The target is a bacterial DUF4440 domain-containing protein.

Target sequence: MHSDTVKQQLIQLEQLLVQPATRLSAELLNRYLADDFYEIGASGRCFGKADVLERQPTEAPPVITQQDFECRVLADGLAQLTYRATIQRADDNSPSYSVRSSLYRFDGEKWQMVFHQGTACNPF

Starting minibinder sequence: GSPSPADRELYAFIKLEIRDVMRDARSGKISREEARRLLEILVRHYEENAEEPFPEDLRREIEEFLAE

Predicted complex (target, then binder):
Amino acid sequence: MHSDTVKQQLIQLEQLLVQPATRLSAELLNRYLADDFYEIGASGRCFGKADVLERQPTEAPPVITQQDFECRVLADGLAQLTYRATIQRADDNSPSYSVRSSLYRFDGEKWQMVFHQGTACNPF
Amino acid sequence: GSPSPADRELYAFIKLEIRDVMRDARSGKISREEARRLLEILVRHYEENAEEPFPEDLRREIEEFLAE
């Protein structure tokens, strides 16, 4: 599999995983997050898969825009996707900006996210 | 015109994932109700992000699966 093909698969999966409907679907999250998944939020707090599955609906979910994707195949079945994100919350006129990193592992049938981290940055 | 390169990549991804979901349901790896919920979100994701309408041939595939 060529690295461009892996890059496109992971971009599509990352874009699927930020959708409000996906973020509330236990079925999609269980399918595309590894059981050992965890993430580090911009505050430095760590969250596991159980925390993600326990999310509650919000009346006005934030709008997340993703750009400048890059992909590095680190080993057979292991890839890193990086990108820049803008998060606009409904009750805030000032968007937040971050650089994001996700690690994906191929389990023999599909890619799953094992790690995600956001780091706050200056506007871009 | 032809679909944009972005639409082609999104469609390629969605088509494979939808077919994998239906295959998993037919083989018993997941329940048909679980498959129905997965398919609903995958279709919605395409419709919210593509410029072209959801392809009729793939929609017919899904409808045939749901009627089984």
């Amino acid at each position: 599999m060529h690295s461009d093909t892996v890059k496109q698969q992971l971009i599509q999966l990352e874009q699927l995983l930020v959708q409000p409907a996906t973020r509330l679907s236990a079925e999609l999250l269980n399918r595309y997050l590894a059981d050992d998944f965890y993430e580090i939020g911009a505050s430095g707090r760590c969250f596991g898969k159980a925390d993600v599955l326990e999310r509650q609906p919000t009346e006005a979910p934030p709008v997340i825009t993703q750009q400048d994707f890059e992909c590095r195949v680190l080993a057979d079945g292991l890839a890193q996707l990086t990108y820049r994100a803008t998060i606009q919350r409904a009750d805030d006129n000032s968007p937040s900006y971050s650089v994001r990193s996700s690690l994906y592992r191929f389990d023999g049938e599909k890619w799953q996210m094992v790690f995600h981290q956001g780091t706050a940055c200056n506007p871009f | 015109g032809s679909p944009s390169p972005a639409d082609r990549e999104l469609y390629a991804f969605i088509k494979l994932e939808i077919r994998d979901v239906m295959r998993d349901a037919r083989s018993g790896k997941i329940s048909r109700e679980e498959a129905r919920r997965l398919l609903e979100i995958l279709v919605r994701h395409y419709e919210e992000n593509a410029e072209e309408p959801f392809p009729e041939d793939l929609r017919r595939e899904i409808e045939e699966f749901l009627a089984e």

Every structure and every effect on binding described here comes from computation, not experiment.

The first variant, Phe13Gly+Asp24Glu, greatly weakens predicted affinity. On the binder's first helix, Phe13 normally lies against target Gln12, Leu13 and Leu16, while Asp24 forms a salt bridge with target Arg31. Glycine removes the ring, glutamate lengthens the acid, and no reliable bound arrangement emerges. Lost hydrophobic packing is a plausible cause, though either substitution could contribute. The starting sequence remains the working design.

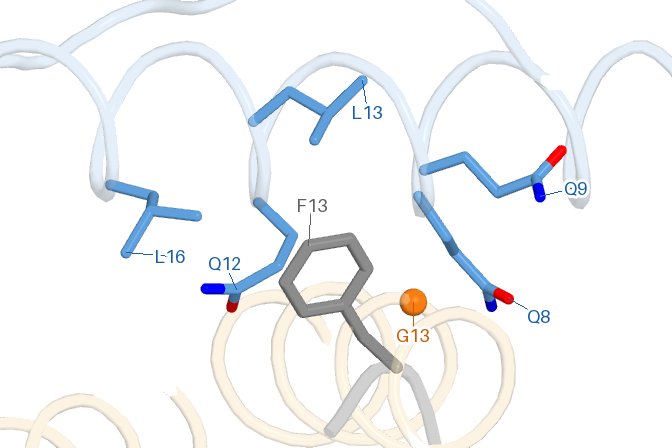
Phe13Gly beside target Gln12, Leu13 and Leu16, with the old side chain gray, the new residue orange and target residues blue. The close-ups each come from a single predicted structure, whose polar contacts are dashed; a bond that most other predictions lack is treated as absent in the text.

Under Glu9Ser+Phe13Leu+Glu17Phe+His45Tyr, computed affinity drops sharply. All four sit at the interface: besides the Phe13 contacts, Glu9 meets target Gln8, Glu17 hydrogen-bonds to target Tyr32, and His45, on the second helix, rests on target Leu16 and Gln19. Phenylalanine cannot keep that hydrogen bond, but the binder has no trustworthy placement and the effects cannot be separated.

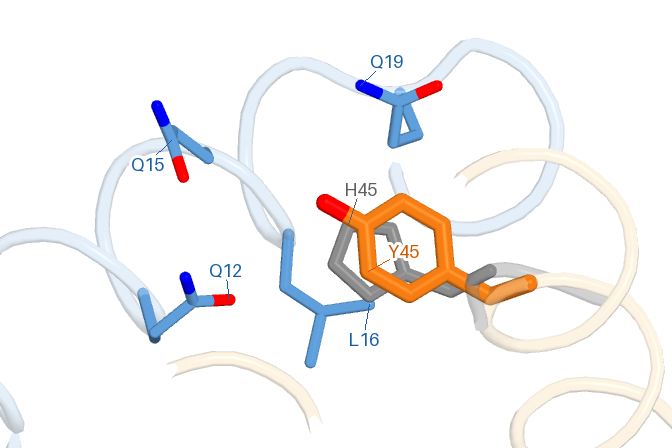
His45Tyr with target Gln12, Gln15, Leu16 and Gln19.

With Lys29Leu+Leu38Gln, the modelled interaction is badly undermined. The binder's loop loses the salt bridge from Lys29 to target Glu109, although binder Arg23 takes over that partner. Leu38 lay against target Glu27, Leu28 and Arg31; glutamine keeps the first two and hydrogen-bonds to the third. A polar amide may suit this partly greasy surface poorly, but the loop substitution could also be responsible.

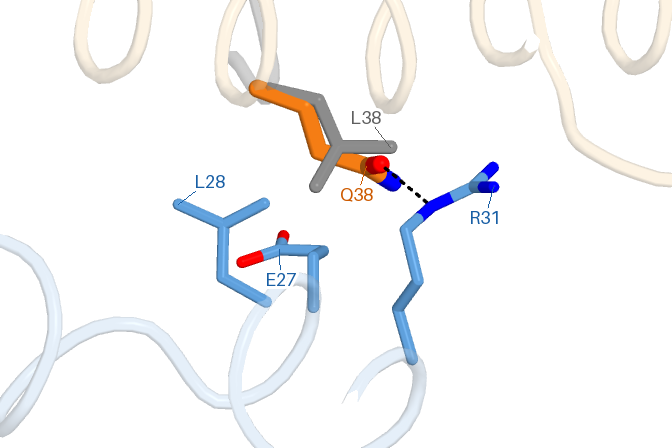
Leu38Gln with target Glu27, Leu28 and Arg31.

Phe13Leu+Asp24Thr+Glu34Gln+Glu48Asp weakens expected affinity severely. It removes both the aromatic ring and the charge paired with target Arg31, while altering side chains that touched target Glu27 and grazed target Gln19. The complex is too uncertain to show what replaces those contacts.

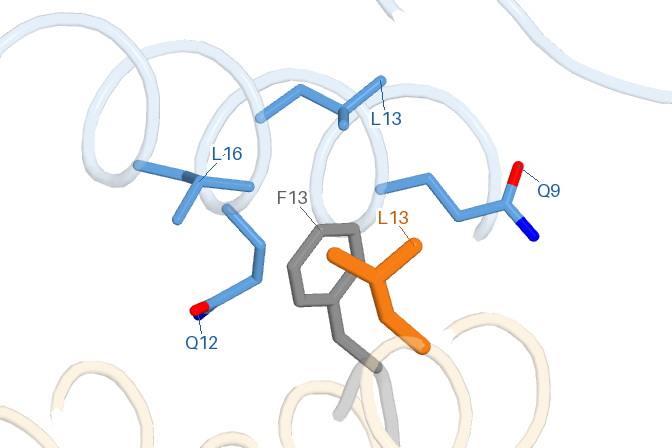
Phe13Leu with target Gln9, Gln12, Leu13 and Leu16.

Under Glu9Pro, predicted affinity falls steeply. Glu9 leaned on target Gln8, whereas the proline only brushes target Gln15. That suggests the first helix sits differently in this particular model, though the contacts alone hardly explain so large a loss.

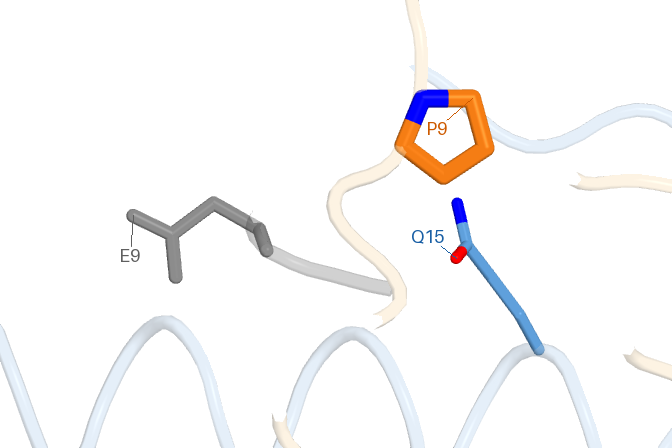
Glu9Pro near target Gln15, with the old binder laid onto the new pose.

Phe13Ser alone strongly undermines the computed interaction, leaving no dependable binding mode. Here position 13 is isolated: a small hydroxyl side chain presumably cannot cover target Leu13 and Leu16 as the phenyl ring does.

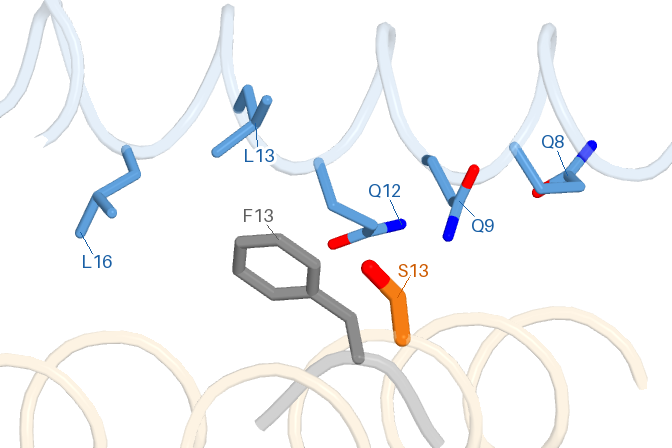
Phe13Ser with target Gln12, Leu13 and Leu16.

Leu10Ser+Phe13Thr+Glu17Tyr+Val21Trp greatly weakens modelled affinity. Along the first helix, the two hydrophobic residues against target Gln12 become small and polar, while those facing target Tyr32 and Arg31 become bulky aromatics. Lost packing and crowding are both possible, but there is no credible complex in which to check.

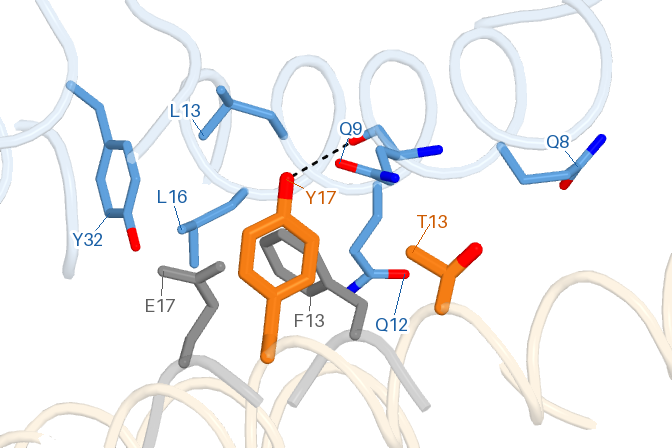
Phe13Thr and Glu17Tyr with target Gln12, Leu13, Leu16 and Tyr32.

Under Phe13Tyr+Asp24Tyr, expected affinity goes far down, and the binder finds no convincing position. Residue 13 keeps its ring but brings a hydroxyl toward the target's leucines, and residue 24 can no longer form a salt bridge with target Arg31. Either could be costly.

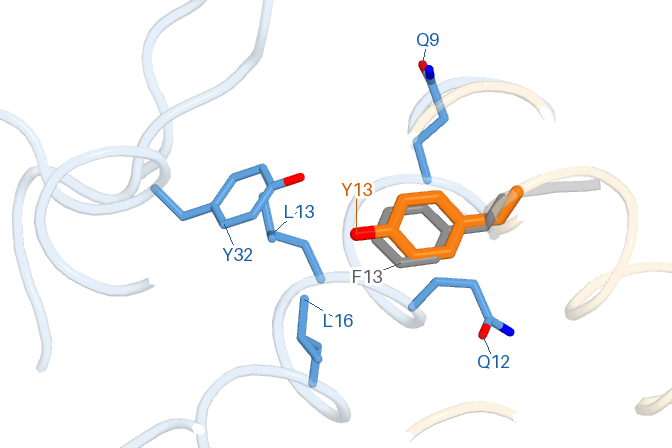
Phe13Tyr with target Leu13, Leu16 and Tyr32, the variant laid onto the earlier design's pose.

With His45Tyr alone, the predicted interaction is essentially undisturbed. Tyrosine rests on target Leu16 and Gln19 just as histidine did, so the site appears to have room for a larger ring. The substitution is not kept.

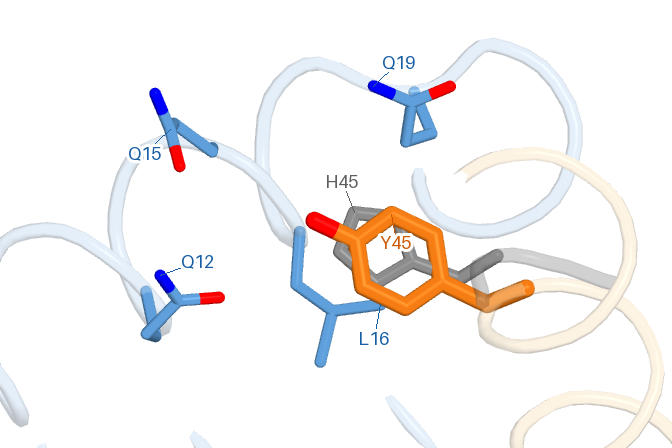
His45Tyr beside target Gln12, Gln15, Leu16 and Gln19.

Pro3Ser+Arg8Glu+Phe13Leu+Leu38Glu sharply weakens computed affinity, and the binding geometry is unresolved. Binder Pro3 and Arg8 had no lasting contact with the target, so suspicion falls on losing the Phe13 ring and on placing an acid beside target Glu27 and Leu28.

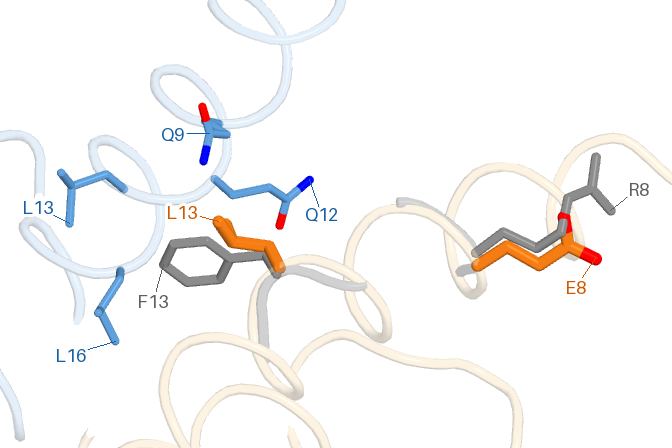
Phe13Leu and Arg8Glu with target Gln12, Leu13 and Leu16, the variant laid onto the earlier design's pose.

Under Asp20Leu+His45Phe, predicted affinity rises greatly, and this becomes the working design. Phe45 keeps target Leu16 and Gln19 and also reaches Gln15. Asp20, on the first helix, only grazed target Arg31; Leu20 lightly touches target Glu109 and Lys110 as well, and binder Arg23 gains a salt bridge to Glu109. A nonpolar ring may cover Leu16 better, and removing an acid near Glu109 may ease repulsion, but neither substitution can be credited alone.

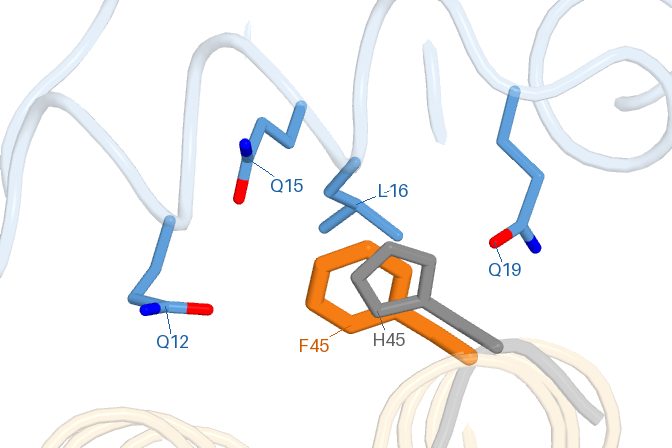
His45Phe with target Gln12, Gln15, Leu16 and Gln19.

Ile41Leu leaves the modelled interaction about as it is and is not adopted. Both isomers reach from the second helix to target Leu28, which seems indifferent to where the side chain branches.

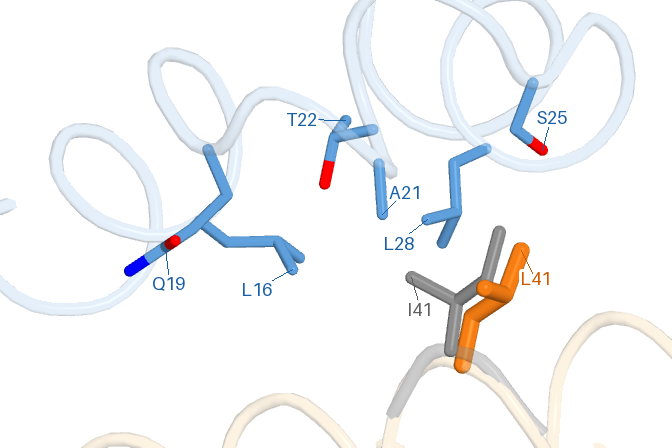
Ile41Leu with target Leu16, Ala21, Ser25 and Leu28.

Ala12Asp+Glu33Asp+Arg44Gln+Glu48Asp leaves expected affinity much the same. Binder positions 12 and 33 make no persistent target contact before or after, Gln44 gives up a glancing touch on target Ala21, and Asp48 still skims target Gln19. Their peripheral location probably explains the tolerance, and the working design stands.

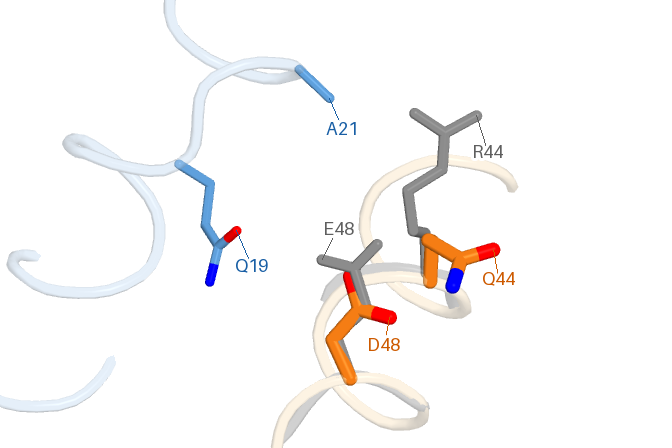
Glu48Asp and Arg44Gln with target Gln19 and Ala21.

Under Leu38Met, computed affinity goes up, and the substitution is carried forward. Methionine stays on target Glu27 and Leu28 but lets go of Arg31. Nearby, binder Ile41 gains target Ala21, while binder Arg37 stops packing against Glu27. Both neighboring shifts also accompanied Leu38Gln, so the benefit more likely comes from a flexible side chain that fits while remaining nonpolar.

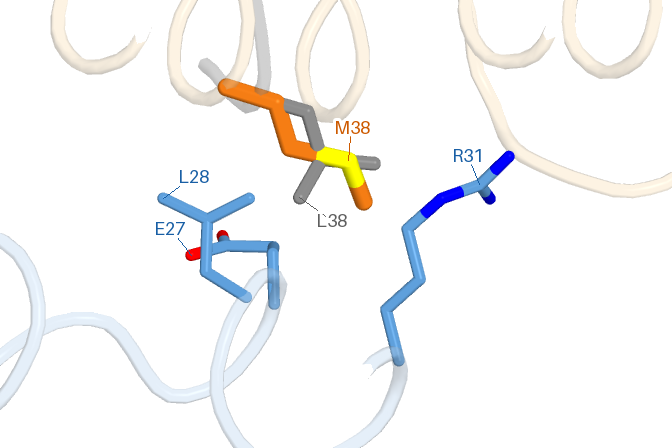
Leu38Met with target Glu27, Leu28 and Arg31.

With Pro3Met+Glu9Pro+Glu17Gln+Glu48Asp, the predicted interaction is reinforced, and all four enter the working design. Gln17 keeps the hydrogen bond and packing with target Tyr32 without carrying a charge. Met3 has no regular partner, Asp48 skims target Gln19, and Pro9 retains target Gln8, so the contacts do not explain the gain. Glu9Pro was very damaging alone in the starting design, so its effect apparently depends on the surrounding sequence.

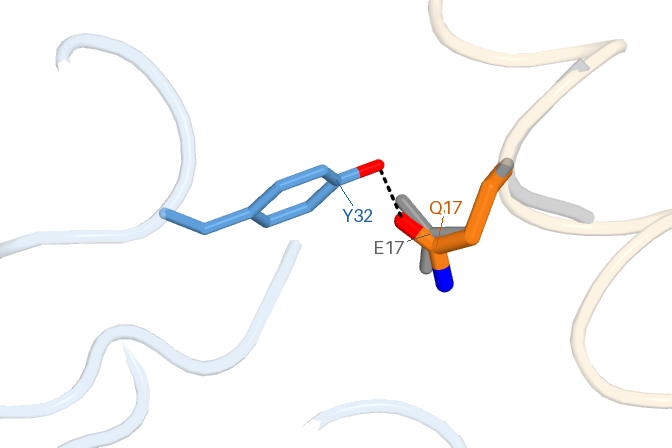
Glu17Gln with target Tyr32.

Ile30Ala+Phe45Ile weakens modelled affinity and is not kept. Ala30, in the binder's loop, loses a faint contact with target Arg31, and Ile45 holds target Leu16 and Gln19 but not Gln15. Elsewhere in the binder, Leu42 moves from target Leu16 to Leu28, Pro9 leaves target Gln8, and Asn49 gains a hydrogen bond to target Gln19. A branched chain may cover this surface less well than a ring, though the loop substitution may share the blame.

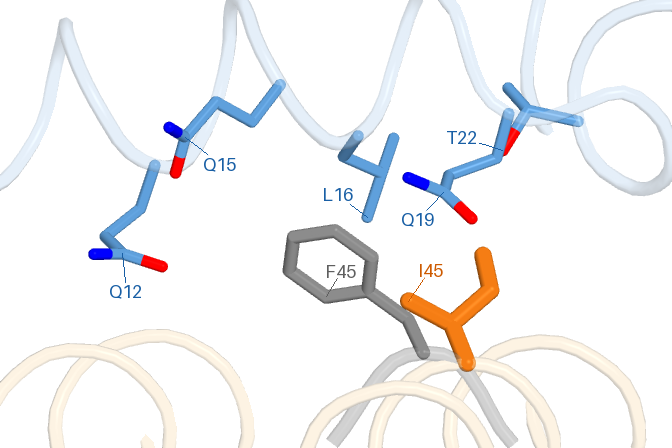
Phe45Ile with target Gln15, Leu16 and Gln19.

The best design overall carries Pro3Met+Glu9Pro+Glu17Gln+Asp20Leu+Leu38Met+His45Phe+Glu48Asp. Its interface is modelled with confidence, and it is predicted to bind far better than the start.

Final sequence: GSMSPADRPLYAFIKLQIRLVMRDARSGKISREEARRMLEILVRFYEDNAEEPFPEDLRREIEEFLAE

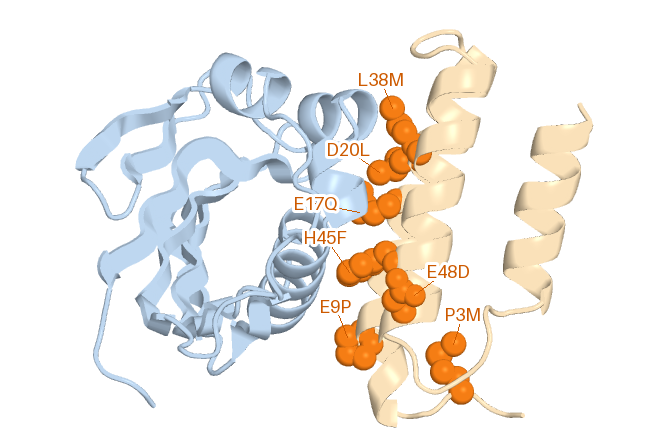
The final complex, with the target pale blue, the binder pale orange and side chains that differ from the start as orange spheres.

The predictions favor a binder that covers target Leu13, Leu16 and Leu28 with nonpolar side chains from both helices. That means phenylalanine at binder position 13, a ring at 45 (phenylalanine in the best design), methionine at 38, and isoleucine or leucine at 41, supported by Leu10 and Leu42. Around this core, the favored design has Gln17 hydrogen-bonding to target Tyr32, an uncharged residue at 20, and salt bridges from binder Arg23, Asp24 and Arg37 to target Glu109, Arg31 and Glu27 respectively, though none of these is tested alone.

Above all, the predictions argue against replacing Phe13, since every variant without it loses a reliable binding mode. Polar residues at 38 and replacements for Asp24 also look risky, although they appear only alongside other substitutions, and proline at 9 should not be assumed to transfer safely to another sequence.